Interviewer: The target is methylated-DNA-[protein]-cysteine S-methyltransferase DNA binding domain-containing protein.

Target sequence: MTFAEKVYQVVKSIPQGEIMTYRAVAKLAHSPRAFRAVGNVLNKNRDPQIPCHRVIRSDGRLGGYNGGVDKKRFLLKQEGVKI

Starting nanobody: QVQLVESGGGLVRPGGSLRLSCAASGSVYLNNYAGWYRQAPGKQRELVARIIGSFSINYADSVKGRFTISRDNAKNAVYLQMNSLKPEDTAVYYCNAIVYGLREEEYWGQGTQVTVSS

Here is the predicted structure of the unmutated complex.
Amino acid sequence: MTFAEKVYQVVKSIPQGEIMTYRAVAKLAHSPRAFRAVGNVLNKNRDPQIPCHRVIRSDGRLGGYNGGVDKKRFLLKQEGVKI
Amino acid sequence: QVQLVESGGGLVRPGGSLRLSCAASGSVYLNNYAGWYRQAPGKQRELVARIIGSFSINYADSVKGRFTISRDNAKNAVYLQMNSLKPEDTAVYYCNAIVYGLREEEYWGQGTQVTVSS
Repeated sequence: MTFAEKVYQVVKSIPQGEIMTYRAVAKLAHSPRAFRAVGNVLNKNRDPQIPCHRVIRSDGRLGGYNGGVDKKRFLLKQEGVKI
Repeated sequence: QVQLVESGGGLVRPGGSLRLSCAASGSVYLNNYAGWYRQAPGKQRELVARIIGSFSINYADSVKGRFTISRDNAKNAVYLQMNSLKPEDTAVYYCNAIVYGLREEEYWGQGTQVTVSS
């Protein structure tokens, strides 16, 4: 599997109401130093079944999102994530 | 309270089979990272098998071809099918999960004894 495919599979497994960090996604994708590359992969995602909004920074800040940070915050709040 | 519960251990003769189950409860979810470890008396705990997401399954060399890990996300459960058991497989088997949020949280079960003896 490619790095991007591993990233998508990891992110797809995040349940509604949960989050994961870019660093954890990179670690689970077998490239623990590649957390910026995770961000790049998720920014290119167009599949609505992949919940890219559930991936945030390890310092608790949201990071980027295709629909903007406000949209990301809205989706997470709808799912019951406390941010 | 108890987050992971193993079952299915027991006494079996060499060449036999056992199936271990691990059920998760509470806020522990097995859909990211789950695995089986074992510890024989006087030895360090060692990885037996792990499953990460839907794409990564790893086995210890000593169990490859004999053991199979699987997961049922609907039941929030992980299984270890152990075939062709050897006396060397005798150990306490532990279920392990890591839940990833802002902090990684690691969970262990209490263990289930597997004894392979004539």

Designer: Every structure and every effect on binding described here is a computed prediction, not a measurement.

Interviewer: With residues numbered sequentially along each chain, the first trial is L102D in the binder's CDR3. Leu102 rests against the target's Ile19 and Ile56. What happens?

Designer: Predicted affinity falls, so the starting design remains the incumbent, the best so far. The variant has no reliable modelled placement, but burying a charge against two isoleucines would plausibly be costly.

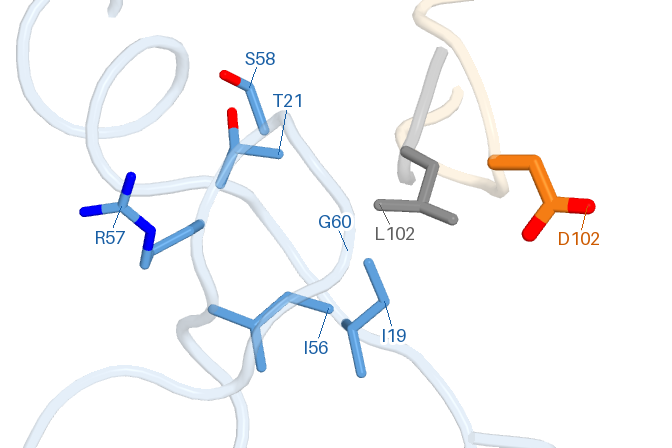
L102D laid onto the earlier pose, with the old side chain gray, the new one orange, and target residues including Ile19 and Ile56 blue. Each close-up shows one of several predicted models, with close polar atoms joined by dashes; the text follows the consensus of the predictions, so the two can differ.

Interviewer: What about G101S, next door? The binder's Gly101 only grazes the target's Ile19 and Thr21.

Designer: It is inferior by the score and is dropped. Its position on the target is uncertain, so I can only suggest that the loop needs glycine's small size or backbone freedom.

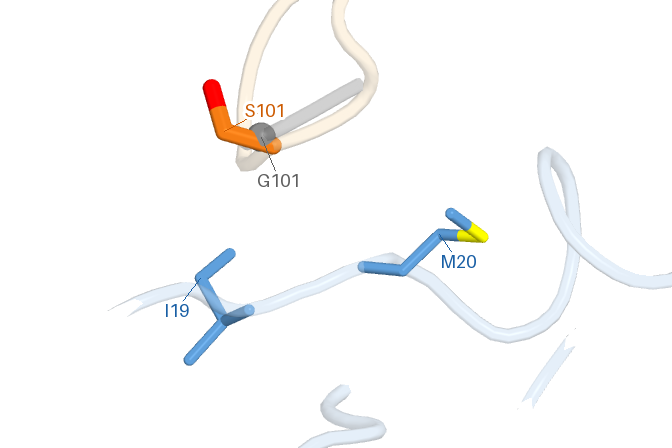
G101S beside the target's Ile19 and Met20.

Interviewer: Glu104, also in CDR3, forms a salt bridge with the target's Lys27. How does E104D fare?

Designer: That mutation is expected to reduce affinity, and Glu104 stays. No dependable pose emerges. Aspartate keeps the charge but is one carbon shorter, so it may struggle to reach the lysine.

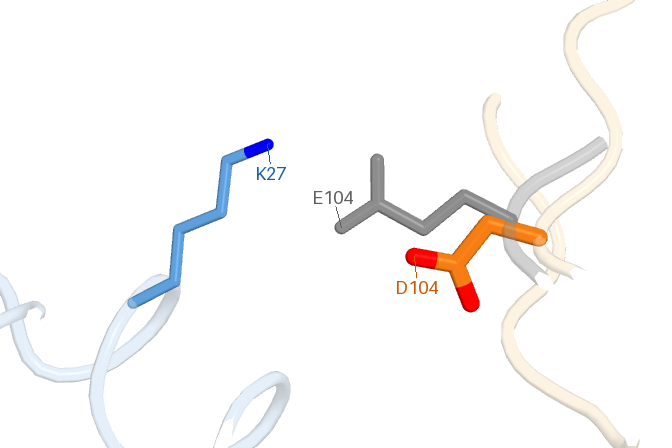
E104D laid onto the earlier pose, with the target's Lys27.

Interviewer: In CDR1, Tyr29 lies against the target's Glu18. What does Y29W do?

Designer: Predicted affinity is about the same, and the incumbent stands. The model cannot place this variant with confidence, but the larger ring brings no evident advantage.

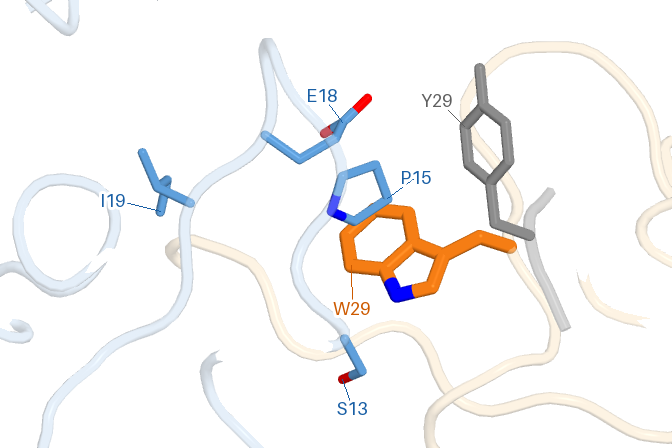
Y29W near the target's Ser13, Pro15, Glu18 and Ile19.

Interviewer: Phe55 in CDR2 touches the target's Met1, Lys6, Gln9 and Val10. And F55V?

Designer: The variant is less likely to bind, by the model, and is set aside. Its geometry is unresolved. Valine may be too short to reach that patch, while offering no polar group in compensation.

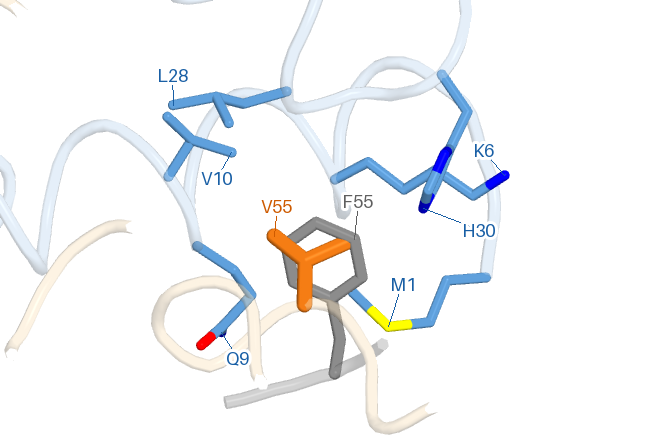
F55V with the target's Met1, Lys6, Gln9, Val10, Leu28 and His30.

Interviewer: Its neighbor Ser54 hydrogen-bonds to the target's Gln9. What comes of S54L?

Designer: The two are roughly level by the score, so serine stays. Leucine cannot make a side-chain hydrogen bond, which suggests this one is dispensable, though there is no trustworthy pose to show what replaces it.

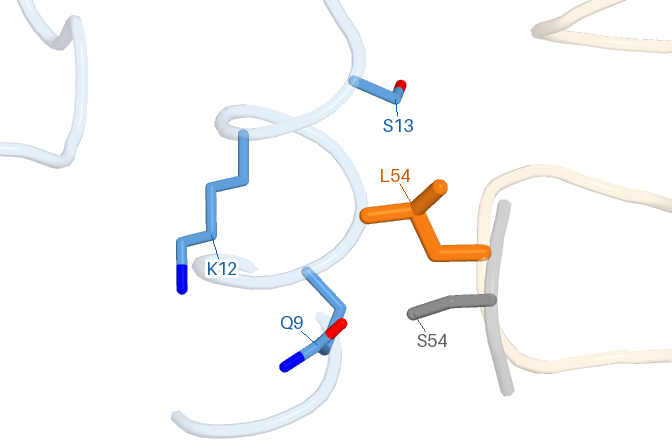
S54L near the target's Gln9, Lys12 and Ser13.

Interviewer: Back in CDR1, Asn32 hydrogen-bonds to the target's Ser13. What is the result of N32I?

Designer: Predicted affinity rises sharply, and this becomes the incumbent. Ile32 nestles against the target's Ser13, Ile14 and Met20, while the binder's Leu102 gains contact with the target's Gly60. The site is largely nonpolar, and I infer that a well-fitting hydrophobic side chain is worth more there than an exposed hydrogen bond.

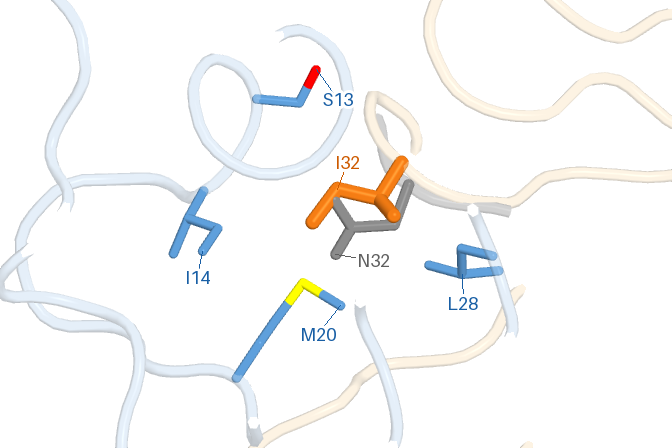
N32I among the target's Ser13, Ile14, Met20 and Leu28.

Interviewer: The binder's Tyr29 now touches the target's Pro15 and Glu18. What if Y29G removes its side chain?

Designer: There is little change in predicted affinity, and tyrosine is retained. Gly29 makes no lasting contact. The binder's Asn31 picks up the target's Pro15 but loses its hydrogen bond to the Ser13 backbone. The binder's Ser54 and Phe55 also lose their links to the target's Gln9 and Lys6, respectively. With tryptophan and glycine both tolerated, position 29 seems to contribute little.

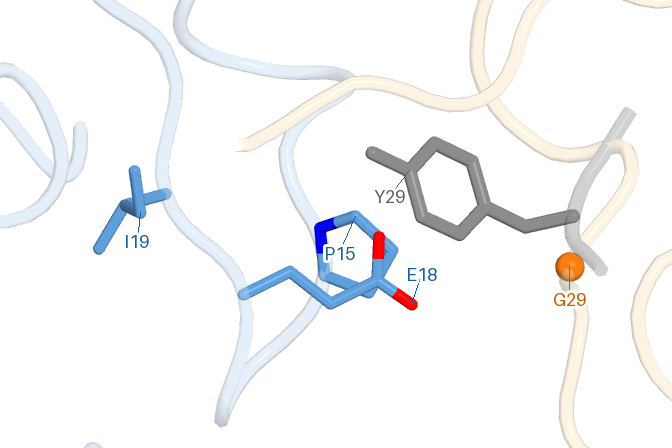
Y29G with the target's Pro15, Glu18 and Ile19.

Interviewer: Tyr33 in CDR1 just brushes the target's Leu28. How does Y33E compare?

Designer: It is about as likely to bind, by the model, and is not adopted. Glu33 is equally marginal against Leu28. The binder's Tyr100 gains the target's Lys27, while its Ile32 and Leu102 lose the target's Ile14 and Gly60. Position 33 probably lies too far out to matter much.

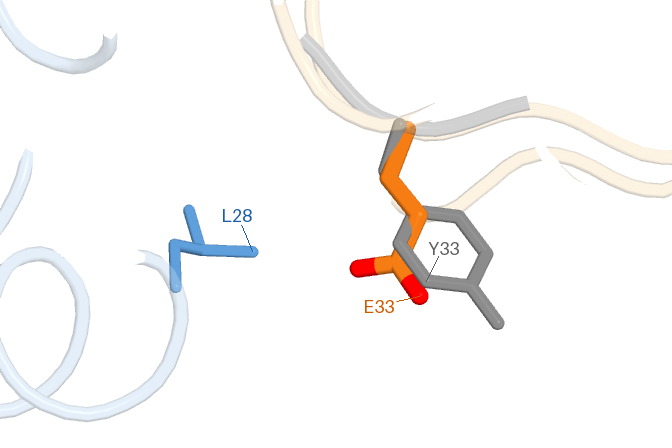
Y33E beside the target's Leu28.

Interviewer: Tyr100 in CDR3 covers the target's Met20, Ala24 and Leu28. What does the model make of Y100M?

Designer: Predicted affinity falls, so Tyr100 stays. Methionine keeps Met20 but turns toward the target's Ile14 and Glu18, leaving Ala24 and Leu28. New contacts appear, including the binder's Tyr33 against Leu28 and a salt bridge from its Glu104 to the target's Arg23, yet they do not compensate. A broad, rigid ring probably covers this helix face better than a flexible chain.

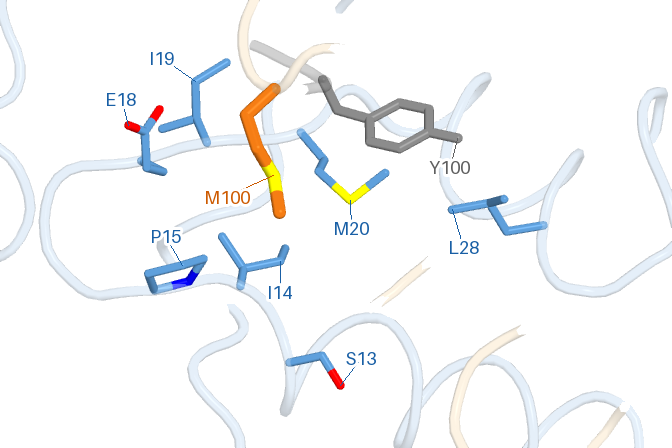
Y100M with target residues including Ile14, Glu18, Met20 and Leu28.

Interviewer: The binder's Ser54 still has its hydrogen bond to the target's Gln9. What about S54T?

Designer: This mutation is expected to enhance affinity, and it joins N32I in the incumbent. Thr54 leans against Gln9 and forms a hydrogen bond with it involving backbone. The binder's Phe55 also reaches the target's Leu28 and His30. Threonine adds a methyl while staying small and polar, which may seat CDR2 in a way that leucine does not.

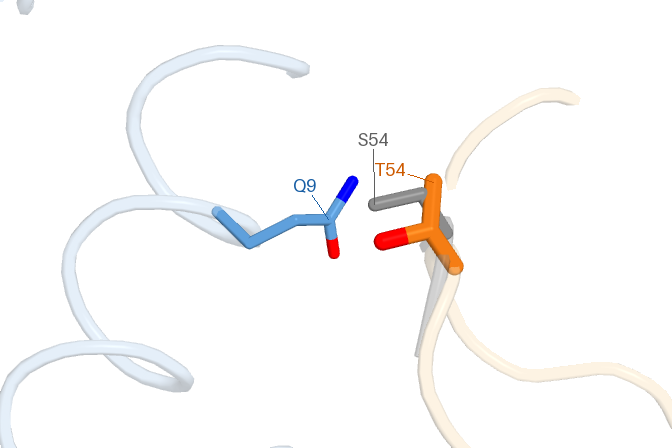
S54T beside the target's Gln9.

Interviewer: Further along CDR2, Ser56 hydrogen-bonds to the target's His30. How does S56G turn out?

Designer: By the score it is inferior, and serine is kept. Gly56 has no persistent contact. The binder's Thr54 trades its packing and backbone bond with the target's Gln9 for a different hydrogen bond, and its Phe55 leaves the target's Leu28, although its Ile32 gains the target's Met20. Losing the hydroxyl may matter, or glycine may simply loosen the loop.

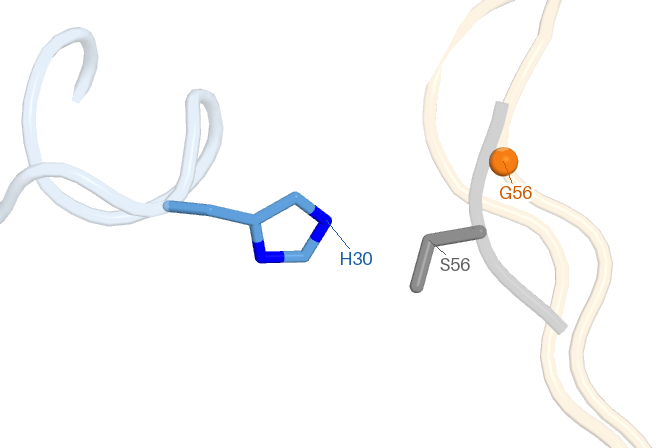
S56G with the target's His30.

Interviewer: In the incumbent, Ile32 sits against the target's Ser13 and Ile14. What follows from I32T?

Designer: A large drop in predicted affinity, so isoleucine stays. Thr32 hydrogen-bonds to Ser13 and touches the target's Met20, but loses Ile14. In CDR2, Thr54 gives up its packing and backbone bond with the target's Gln9, and Phe55 leaves the target's Leu28. Both asparagine and threonine bond to Ser13 and trail isoleucine badly, which points to nonpolar bulk as what this site needs.

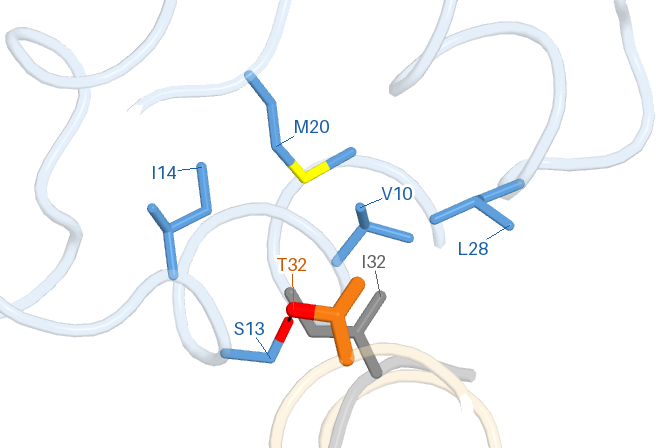
I32T among the target's Val10, Ser13, Ile14, Met20 and Leu28.

Interviewer: Ile52 in CDR2 contacts the target's Leu28. What does I52V change?

Designer: It is less likely to bind, by the model, and is not carried forward. Valine still touches Leu28, but the binder's Phe55 no longer does, and its Thr54 again swaps packing and a backbone bond with the target's Gln9 for another hydrogen bond. Isoleucine's extra carbon may help prop the loop in place.

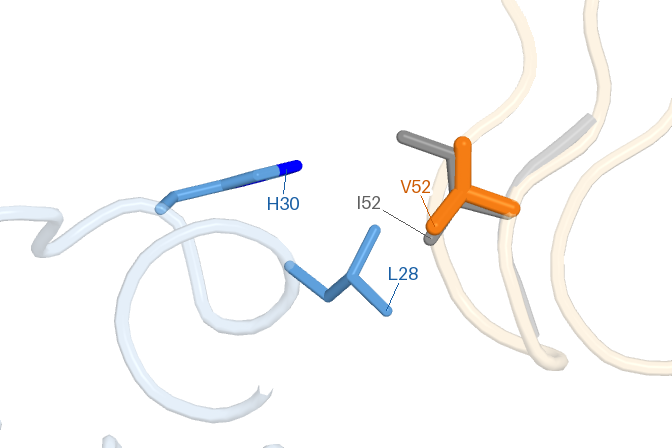
I52V near the target's Leu28 and His30.

Interviewer: Glu106 in CDR3 has no stable contact with the target. What is the effect of E106S?

Designer: Predicted affinity rises, and the incumbent takes on Ser106. Serine makes no stable contact either, so the interface does not explain the gain. An effect on loop shape or overall charge is possible, but that is conjecture.

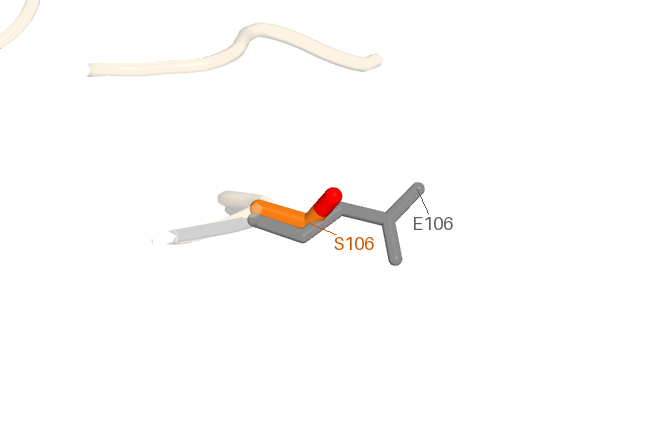
E106S, with no target residue close enough to be drawn.

Interviewer: The binder's Phe55 now spans the target's Met1, Lys6, Gln9, Val10, Leu28 and His30. What about F55E?

Designer: The variant is superior by the score and becomes the incumbent. Glu55 touches only Met1 and Gln9, adding a backbone-mediated hydrogen bond with Gln9. In CDR1, Asn31 and Ile32 gain the target's Pro15, and Ile32 gains its Met20. Some contacts go, including hydrogen bonds from the binder's Asn31 and Ser56 to the target's Ser13 backbone and His30. Perhaps a long, acidic side chain suits this lysine-bearing helix and lets the binder settle differently, though no salt bridge appears at this position.

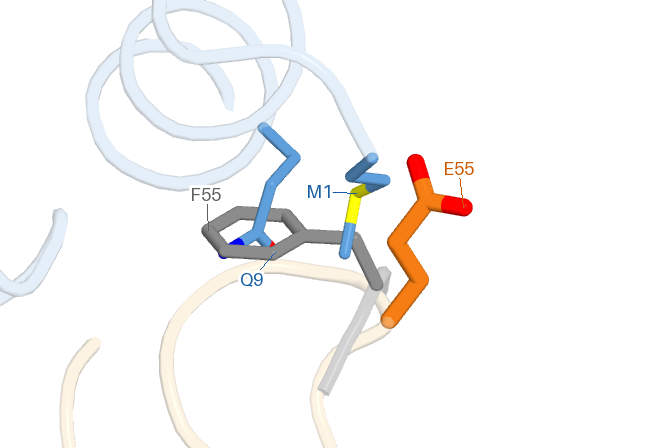
F55E with the target's Met1 and Gln9, the old binder laid onto the new pose.

Interviewer: From that Glu55, with its contacts to the target's Met1 and Gln9, where does E55H lead?

Designer: It is expected to reduce affinity greatly, so glutamate remains. His55 touches the target's Met1, Lys6 and Gln9 and hydrogen-bonds to its Leu28 backbone. The bonds from the binder's Asn31 and Ser56 return. However, its Ile52 and Thr54 lose their backbone hydrogen bonds with Gln9, and Thr54 gains a different bond in exchange. I infer that close backbone pairing at Gln9 outweighs the contacts recovered.

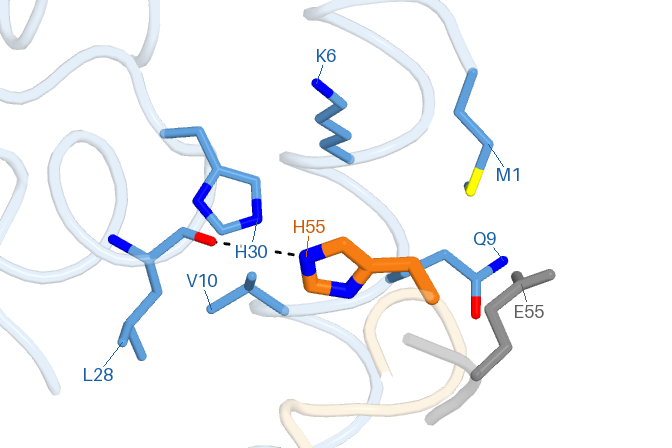
E55H with the target's Met1, Lys6, Gln9, Val10, Leu28 and His30.

Interviewer: The binder's Ile32 now meets the target's Ile14, Pro15 and Met20. How does its isomer do, in I32L?

Designer: It is far less likely to bind, by the model, and Ile32 stays. Leucine keeps Met20 but shifts to the target's Val10, Ser13 and Leu28, abandoning Ile14 and Pro15. The binder's Asn31 trades Pro15 for a bond to the Ser13 backbone, and its Ile52 and Thr54 each lose backbone bonding with the target's Gln9. Hydrophobicity alone seems insufficient. Isoleucine branches nearer the backbone, and that shape probably fits while leaving CDR2 well placed.

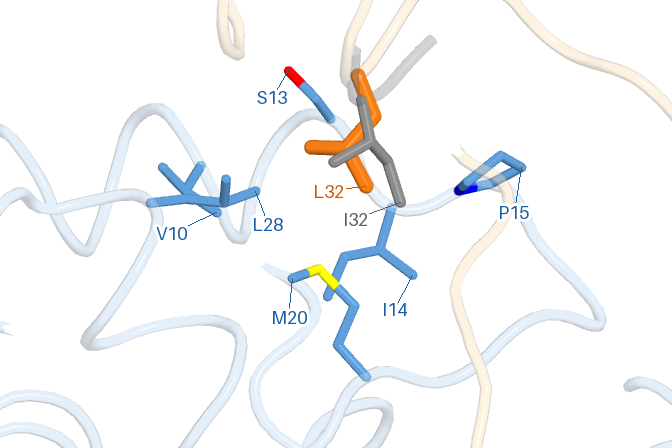
I32L among the target's Val10, Ser13, Ile14, Pro15, Met20 and Leu28.

Interviewer: Which design is best overall?

Designer: The one carrying N32I+S54T+F55E+E106S. It is far superior to the start by the score, and its interface is predicted with confidence.

Final sequence: QVQLVESGGGLVRPGGSLRLSCAASGSVYLNIYAGWYRQAPGKQRELVARIIGTESINYADSVKGRFTISRDNAKNAVYLQMNSLKPEDTAVYYCNAIVYGLREESYWGQGTQVTVSS

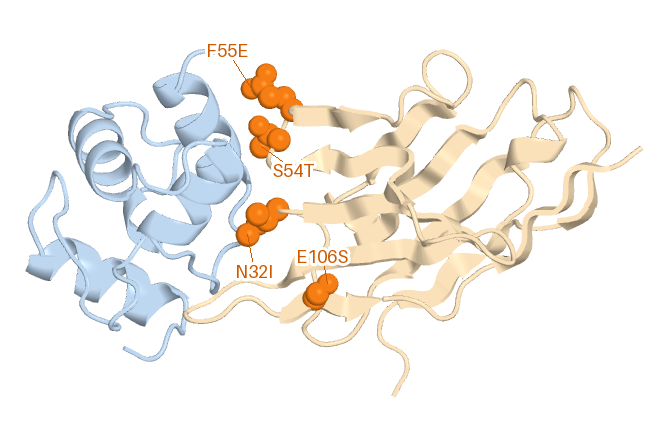
The final complex, with the target pale blue, the binder pale orange, and side chains that differ from the start as orange spheres.

Interviewer: What does this target want from a binder?

Designer: Above all, the predictions favor isoleucine at binder position 32, against the target's Ile14, Pro15 and Met20. They also favor a CDR2 that hydrogen-bonds through backbone with the target's Gln9, using isoleucine at 52, threonine at 54 and glutamate at 55. Serine is preferred to glycine at 56, though that was tested before its bond to the target's His30 disappeared.

In CDR3, they favor an aromatic ring at 100 over the target's Met20, Ala24 and Leu28, and glycine at 101, whose backbone pairs with that of the target's Ile19. Position 102 suits a hydrophobic side chain by the target's Ile56 and Gly60, and 104 an acid long enough to reach its Lys27. Serine is favored at 106 for unclear reasons, while 29 and 33 appear tolerant.

The predictions argue against polar residues or leucine at 32, valine or histidine at 55, methionine at 100, aspartate at 102, and shorter side chains at 52 and 104. Avoid collecting extra contacts at the expense of the fit at binder position 32 and the backbone bonds around the target's Gln9.